Side-chain changes in a nanobody designed against heat shock protein 15

The target was heat shock protein 15 from Ralstonia solanacearum: MKVSTDADGRVRIDKWLWAARFFKTRSQATDAVERGRVQLNDQPVRPAKDVKIGDRVRVVAHEQQWEVDVLALAEVRGPASVAQTLYAETQASRLKRAEEGERRRLYREPATQIAGRPTKRDRRRIDKLGD

The starting nanobody, numbered sequentially along its chain, was: QVQLQESGGGLVQAGESLRLSCAASGGTLSDYNMGWFRQAPGKEREFVASITWSGIPDYAMDFVKGRFTISRDNSKNTLYLQMNSLKPEDTAVYYCAALEKGYVARDERFYLYWGQGTQVTVSS

Predicted complex (target, then binder):
Amino acid sequence: MKVSTDADGRVRIDKWLWAARFFKTRSQATDAVERGRVQLNDQPVRPAKDVKIGDRVRVVAHEQQWEVDVLALAEVRGPASVAQTLYAETQASRLKRAEEGERRRLYREPATQIAGRPTKRDRRRIDKLGD
Amino acid sequence: QVQLQESGGGLVQAGESLRLSCAASGGTLSDYNMGWFRQAPGKEREFVASITWSGIPDYAMDFVKGRFTISRDNSKNTLYLQMNSLKPEDTAVYYCAALEKGYVARDERFYLYWGQGTQVTVSS
Repeated sequence: MKVSTDADGRVRIDKWLWAARFFKTRSQATDAVERGRVQLNDQPVRPAKDVKIGDRVRVVAHEQQWEVDVLALAEVRGPASVAQTLYAETQASRLKRAEEGERRRLYREPATQIAGRPTKRDRRRIDKLGD
Repeated sequence: QVQLQESGGGLVQAGESLRLSCAASGGTLSDYNMGWFRQAPGKEREFVASITWSGIPDYAMDFVKGRFTISRDNSKNTLYLQMNSLKPEDTAVYYCAALEKGYVARDERFYLYWGQGTQVTVSS
């Protein structure tokens, strides 16, 4: 019997990470989970593990470690403004990433690190979906 | 566009049950994930429960404790909220709302269409 894994309220952690834009492709997300770069509620997981609203995800992506709480599930990959509404970064994670960024600026080559802060406009897509 | 209309609210005594209905028109309920929210006087609107187009529910942890059940009947184009063991703290205006299928969310900002609300008052 085929098991439905679609929009029906269950989203795999690897698909969620891709939808949330921590990784560019599903394959990259799956690979990151398989290589132990992702924890769900402080446990390593397989790529097919379902994520739930309220779960805590730790993920190494964009050369930084992120810790986020899952606020929404998505089976589709929308624009960055929507993807950022799928989670909330913990304060500890924000502080740790800020420390890493400051350390890199003190020792960095000319390359610049991009901050991932959403803009005011990023939050409006949901309000305009009734087009 | 789908239009939503709640019904079934009213005044009940603590400990009693009430079933809310949300009728959809101008669209097909099976095209949406659906949710219930509530707003007590002077408070922010809060998530109660949602249910996917295929029937998978999600409940707010703090006040559901097995008392509320969300369900849908796509053949009648209607969403339900069964509320058992009602408490005075459940007094609020209850709203149904429609959410795009691709998302499961508790944040009201994801919900596209809203009903006008039905008052539930629970007296001690």

All structures and binding effects described here were predicted by computation, and none was measured in an experiment.

The first mutant carried R106W in the binder's CDR3, where the arginine lay against target I53. This change was predicted to be severely damaging, and no reliable bound arrangement emerged. A rigid indole may have been a poor substitute for a slender, flexible side chain with a charged tip.

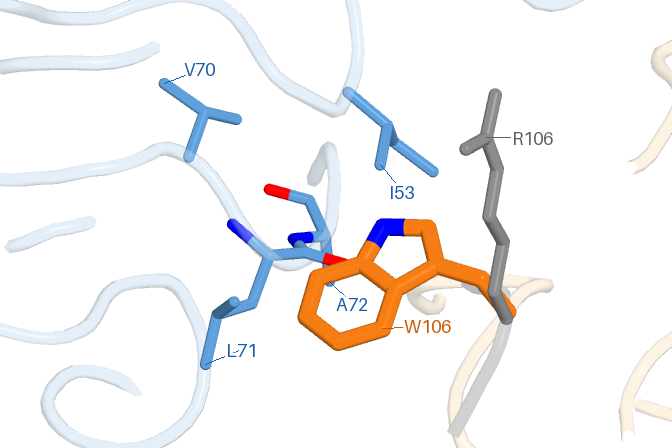
R106W is overlaid on the parent pose near target I53, V70, L71 and A72, with the old side chain gray, the new one orange and target residues blue. The close-ups each come from a single predicted structure, whose polar contacts are dashed; the description keeps to bonds found in a majority of the models.

In CDR2, D58I replaced an aspartate that only grazed target I53. The prediction was strongly damaging, and the nanobody could not be placed with confidence. So faint a contact did not explain the loss, though the aspartate may have supported the binder's own structure.

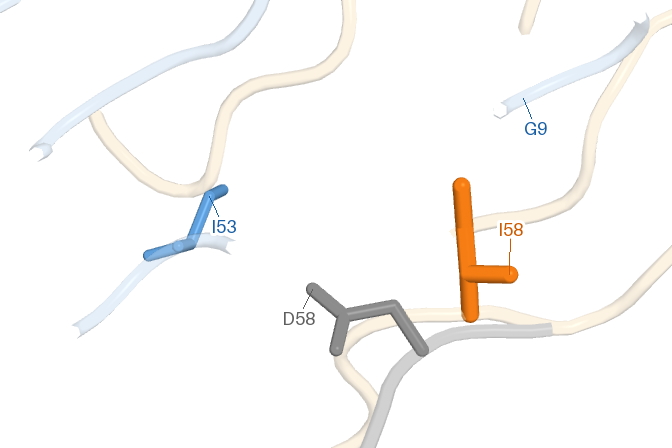
D58I is shown with target G9 and I53.

R106I exchanged the CDR3 arginine resting on target I53 for a shorter, branched hydrocarbon. It was predicted to be highly damaging and gave no convincing complex. Having a hydrophobic neighbor apparently did not make hydrophobicity sufficient at this position.

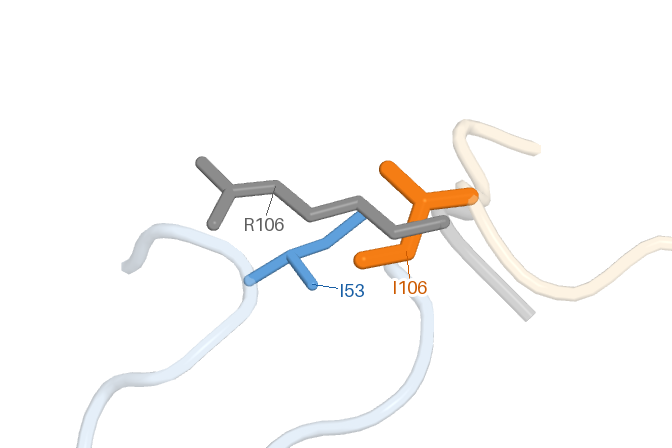
R106I is shown beside target I53.

K101W put a large aromatic group in place of a CDR3 lysine that brushed target E75. Modelling found it severely damaging, with the binding geometry left uncertain. The lysine may have offered a useful charge near the glutamate, or the loop may have been unable to accommodate the ring.

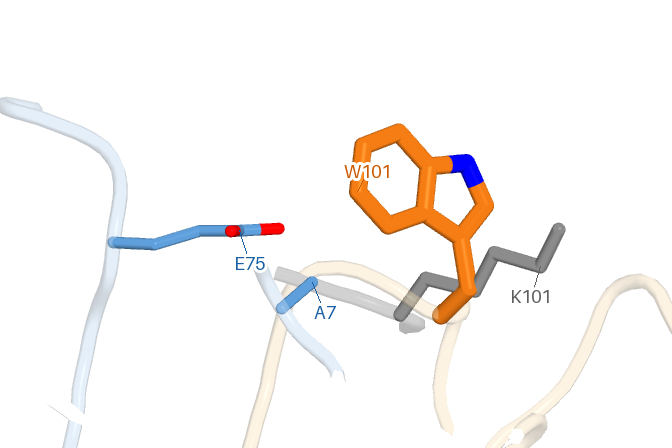
K101W is overlaid on the parent pose near target A7 and E75.

Binder S54, in CDR2, hydrogen-bonded to target D8 and lay against it. Changing it in S54N was predicted to be tolerated, with no clear gain, so the parent sequence kept serine. The asparagine still touched target D8 and bonded to the backbone of A7 and D8, but binder T52 and I56 lost their packing against D8. These effects may have cancelled out.

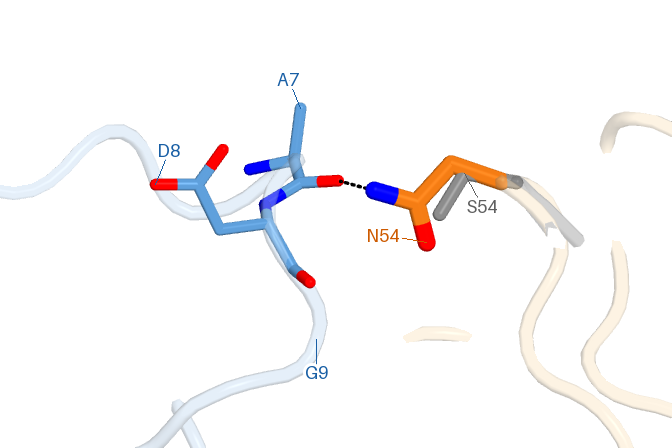
S54N is shown with target A7, D8 and G9.

E100L removed a negative charge from a CDR3 position that had no lasting contact with the target. The mutant was predicted to be damaging. Leucine found no steady partner either, so the interface contacts left this result unexplained.

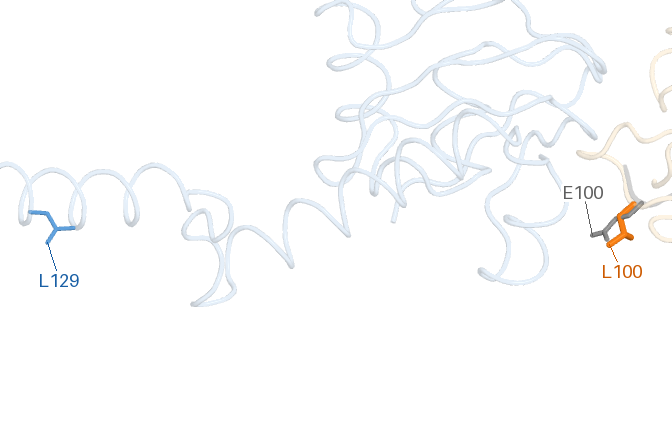
E100L is shown with target L129.

The ring of binder Y103, in CDR3, covered target loop residues A74 and V76 and helical residues V82 and L86. Cutting it back with Y103S was predicted to be very damaging. No dependable pose remained, probably because a small polar side chain could not cover this hydrophobic patch.

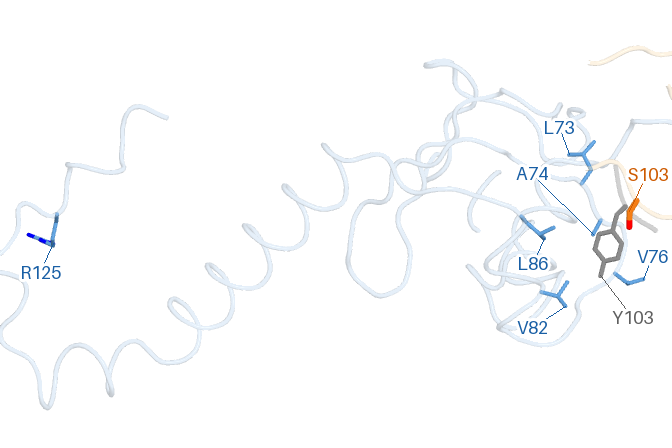
Y103S is shown with target L73, A74, V76, V82, L86 and R125.

G102V added a branched side chain in CDR3, where glycine formed a main-chain hydrogen bond with the backbone of target E75. The change was predicted to be advantageous and entered the parent sequence. Valine kept the bond and packed against target E75 and V76. The binder also shifted, separating its T52 from target D8 and its Y103 from target L86. The added packing, perhaps helped by a stiffer loop, seemed to outweigh those losses.

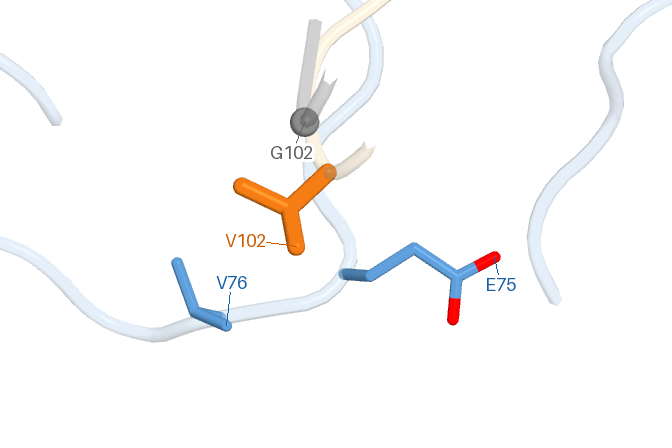
G102V is shown with target E75 and V76.

In the parent sequence now carrying V102, Y103P replaced the ring that met target A74 and V82. A severely damaging effect was predicted, with no credible docking. Besides removing the aromatic surface, proline may have distorted the stretch where binder V102 and V104 bonded to the target backbone.

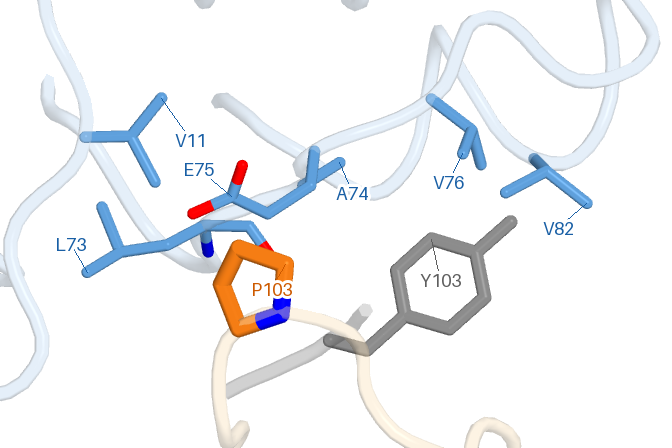
Y103P is overlaid on the parent pose near target V11, L73, A74, E75, V76 and V82.

R106G removed the binder side chain that leaned on target I53. This was strongly damaging in the prediction, which no longer settled on a trustworthy complex. Glycine offered neither reach nor charge, and it may also have loosened CDR3.

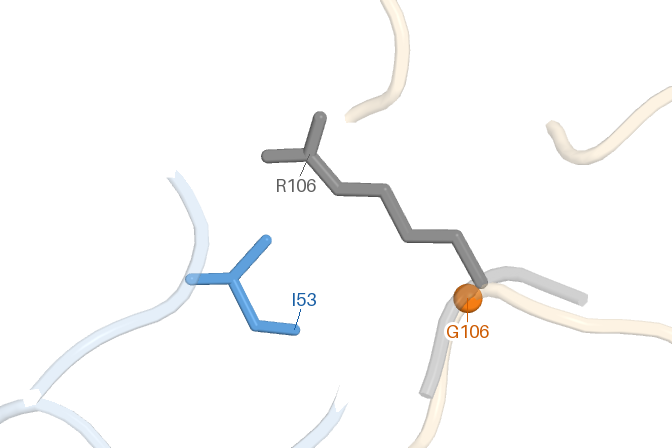
R106G is overlaid on the parent pose beside target I53.

With Y103D, a carboxylate replaced the binder ring lying over target A74 and V82. The change was predicted to be highly damaging and left the pose unresolved. As with serine and proline, loss of the ring was a likely cause, here compounded by the cost of placing a charge against nonpolar groups.

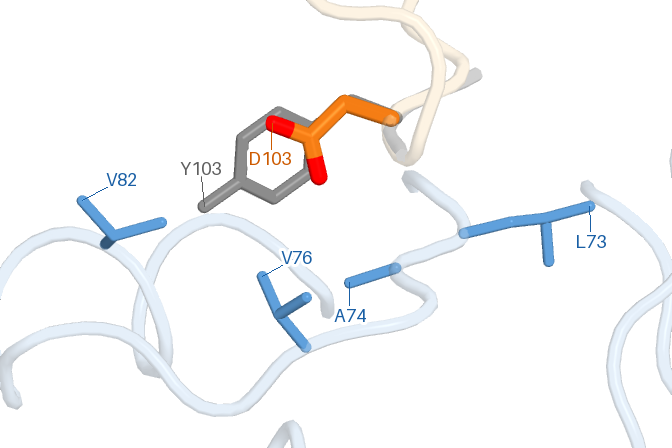
Y103D is overlaid on the parent pose near target L73, A74, V76 and V82.

Y103F removed only the hydroxyl from the same tyrosine against target A74 and V82. It was predicted to be damaging, though less so than the earlier replacements there. Phenylalanine retained those contacts, while the pose moved and binder S54 gained a hydrogen bond to target D8. The ring thus seemed to do much of the work, with the hydroxyl contributing something the contacts did not reveal.

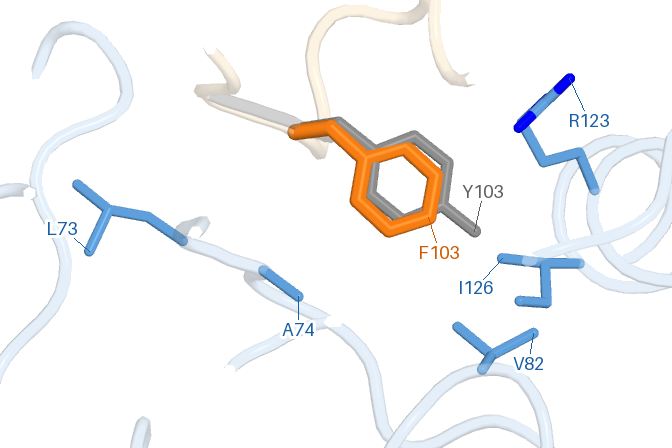
Y103F is shown with the parent overlaid on the new pose, near target L73, A74, V82, R123 and I126.

In CDR2, I56T introduced a hydroxyl where isoleucine had rested against target D8. Predicted to be tolerated but no better than the parent sequence, it was not carried forward. Threonine hydrogen-bonded to the backbone of D8, suggesting that this polar target loop accepted a bond in exchange for packing.

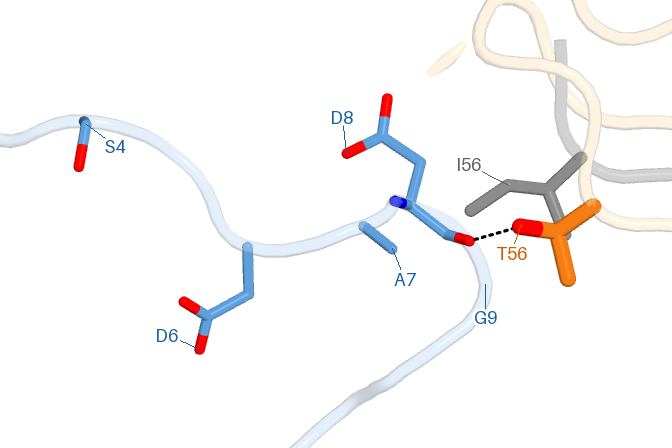
I56T is shown with target S4, D6, A7, D8 and G9.

V102I lengthened the CDR3 valine that touched target E75 and V76 and bonded to the E75 backbone. The predicted effect was damaging. Isoleucine preserved the backbone bond and the V76 contact but lost the packing on E75, while binder S54 gained a hydrogen bond to target D8. The site probably fitted valine's size better than a longer branch.

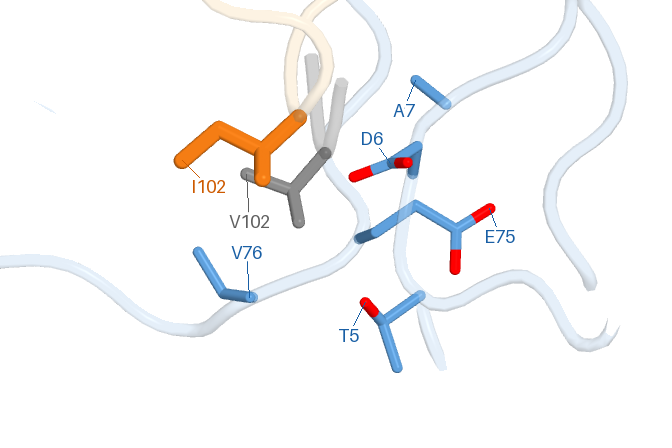
V102I is shown with target T5, D6, A7, E75 and V76.

Farther along CDR3, binder F110 sat against target A72 and the helical residues T85 and L86. Shrinking it with F110V was predicted to be severely damaging. The binder shifted, and valine made only glancing contact with target V82 and T85. It was presumably too short to span the surface that the ring had covered.

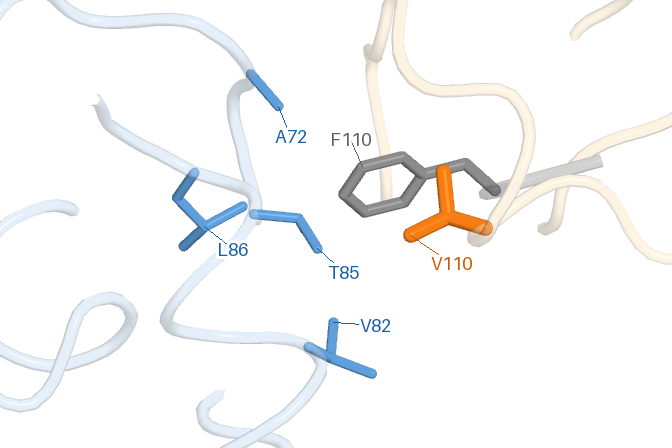
F110V is shown with target A72, V82, T85 and L86.

F110W enlarged the ring that contacted target A72, T85 and L86. This mutant was predicted to be advantageous, and W110 joined V102 in the parent sequence. Tryptophan held the old contacts and also reached target V82, while binder I56 gained packing against target R10. Together with the valine result, this suggested that the largely nonpolar patch rewarded a broad aromatic face.

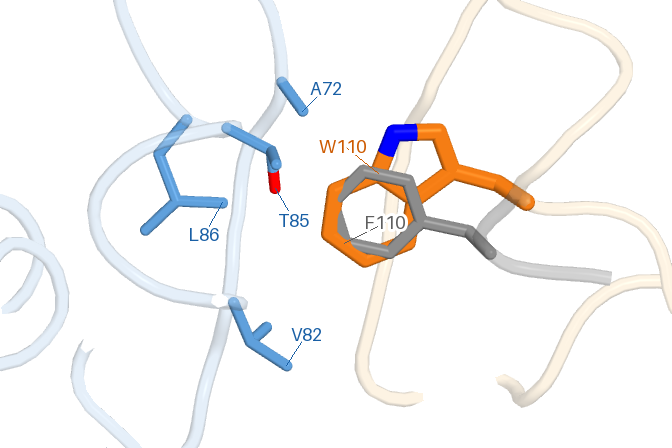
F110W is shown with target A72, V82, T85 and L86.

R106N placed a short, neutral amide where the binder's arginine met target I53. It was predicted to be very damaging, with no well-defined complex. Polarity alone appeared insufficient, and all the replacements at this position were consistent with a need for arginine's length, its charge or both.

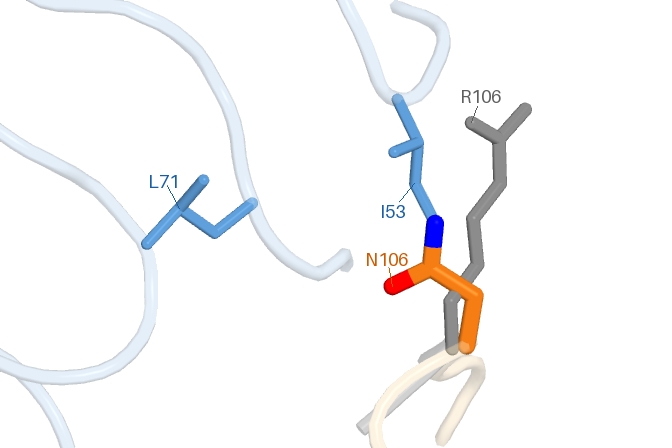
R106N is overlaid on the parent pose near target I53 and L71.

K101Y replaced the CDR3 lysine, which in this parent sequence had no persistent target contact. The prediction was strongly damaging, and the binder could not be positioned reliably. Direct contacts gave no explanation, but the similar result with tryptophan suggested that a flexible, charged residue suited the loop better than a bulky ring.

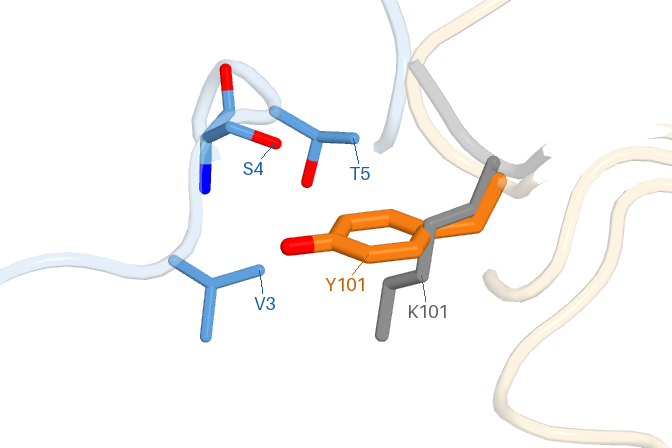
K101Y is overlaid on the parent pose near target V3, S4 and T5.

The best design overall carried G102V/F110W, a combination predicted to be strongly advantageous over the start, and its interface was modelled with confidence. Its sequence was: QVQLQESGGGLVQAGESLRLSCAASGGTLSDYNMGWFRQAPGKEREFVASITWSGIPDYAMDFVKGRFTISRDNSKNTLYLQMNSLKPEDTAVYYCAALEKVYVARDERWYLYWGQGTQVTVSS

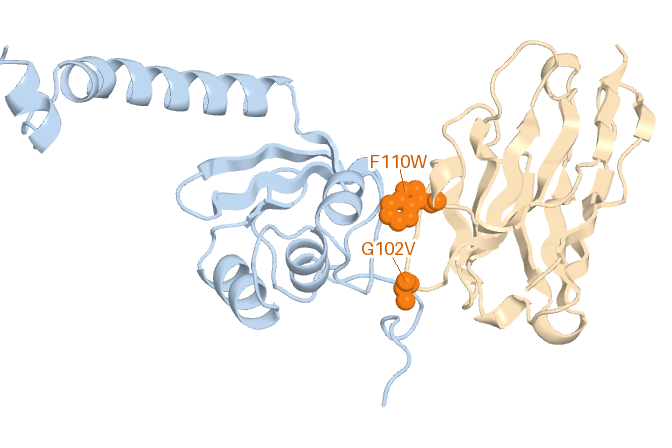
The whole final complex is shown with the target pale blue, the binder pale orange and the G102V/F110W side chains as orange spheres.

Taken together, the predictions favored a binder whose CDR3 paired with the target backbone and covered the adjacent hydrophobic surface. Binder V102 and V104 made the backbone bonds to target E75 and L73, respectively, and valine was preferred to glycine or isoleucine at 102. Large aromatics suited the nonpolar surface: tyrosine at binder position 103 over target A74, V76 and V82, and tryptophan at 110 over target A72, V82, T85 and L86. Against target I53, arginine at binder position 106 was favored over every alternative tried.

The CDR2 contacts near target D8 were more forgiving, accepting asparagine at binder position 54 or threonine at 56 without a predicted benefit. The predictions argued against removing the binder's rings at 103 and 110, dropping the Y103 hydroxyl or replacing R106. They also disfavored the hydrophobic and aromatic replacements tried at binder D58, E100 and K101, even though these charged residues made little or no contact with the target.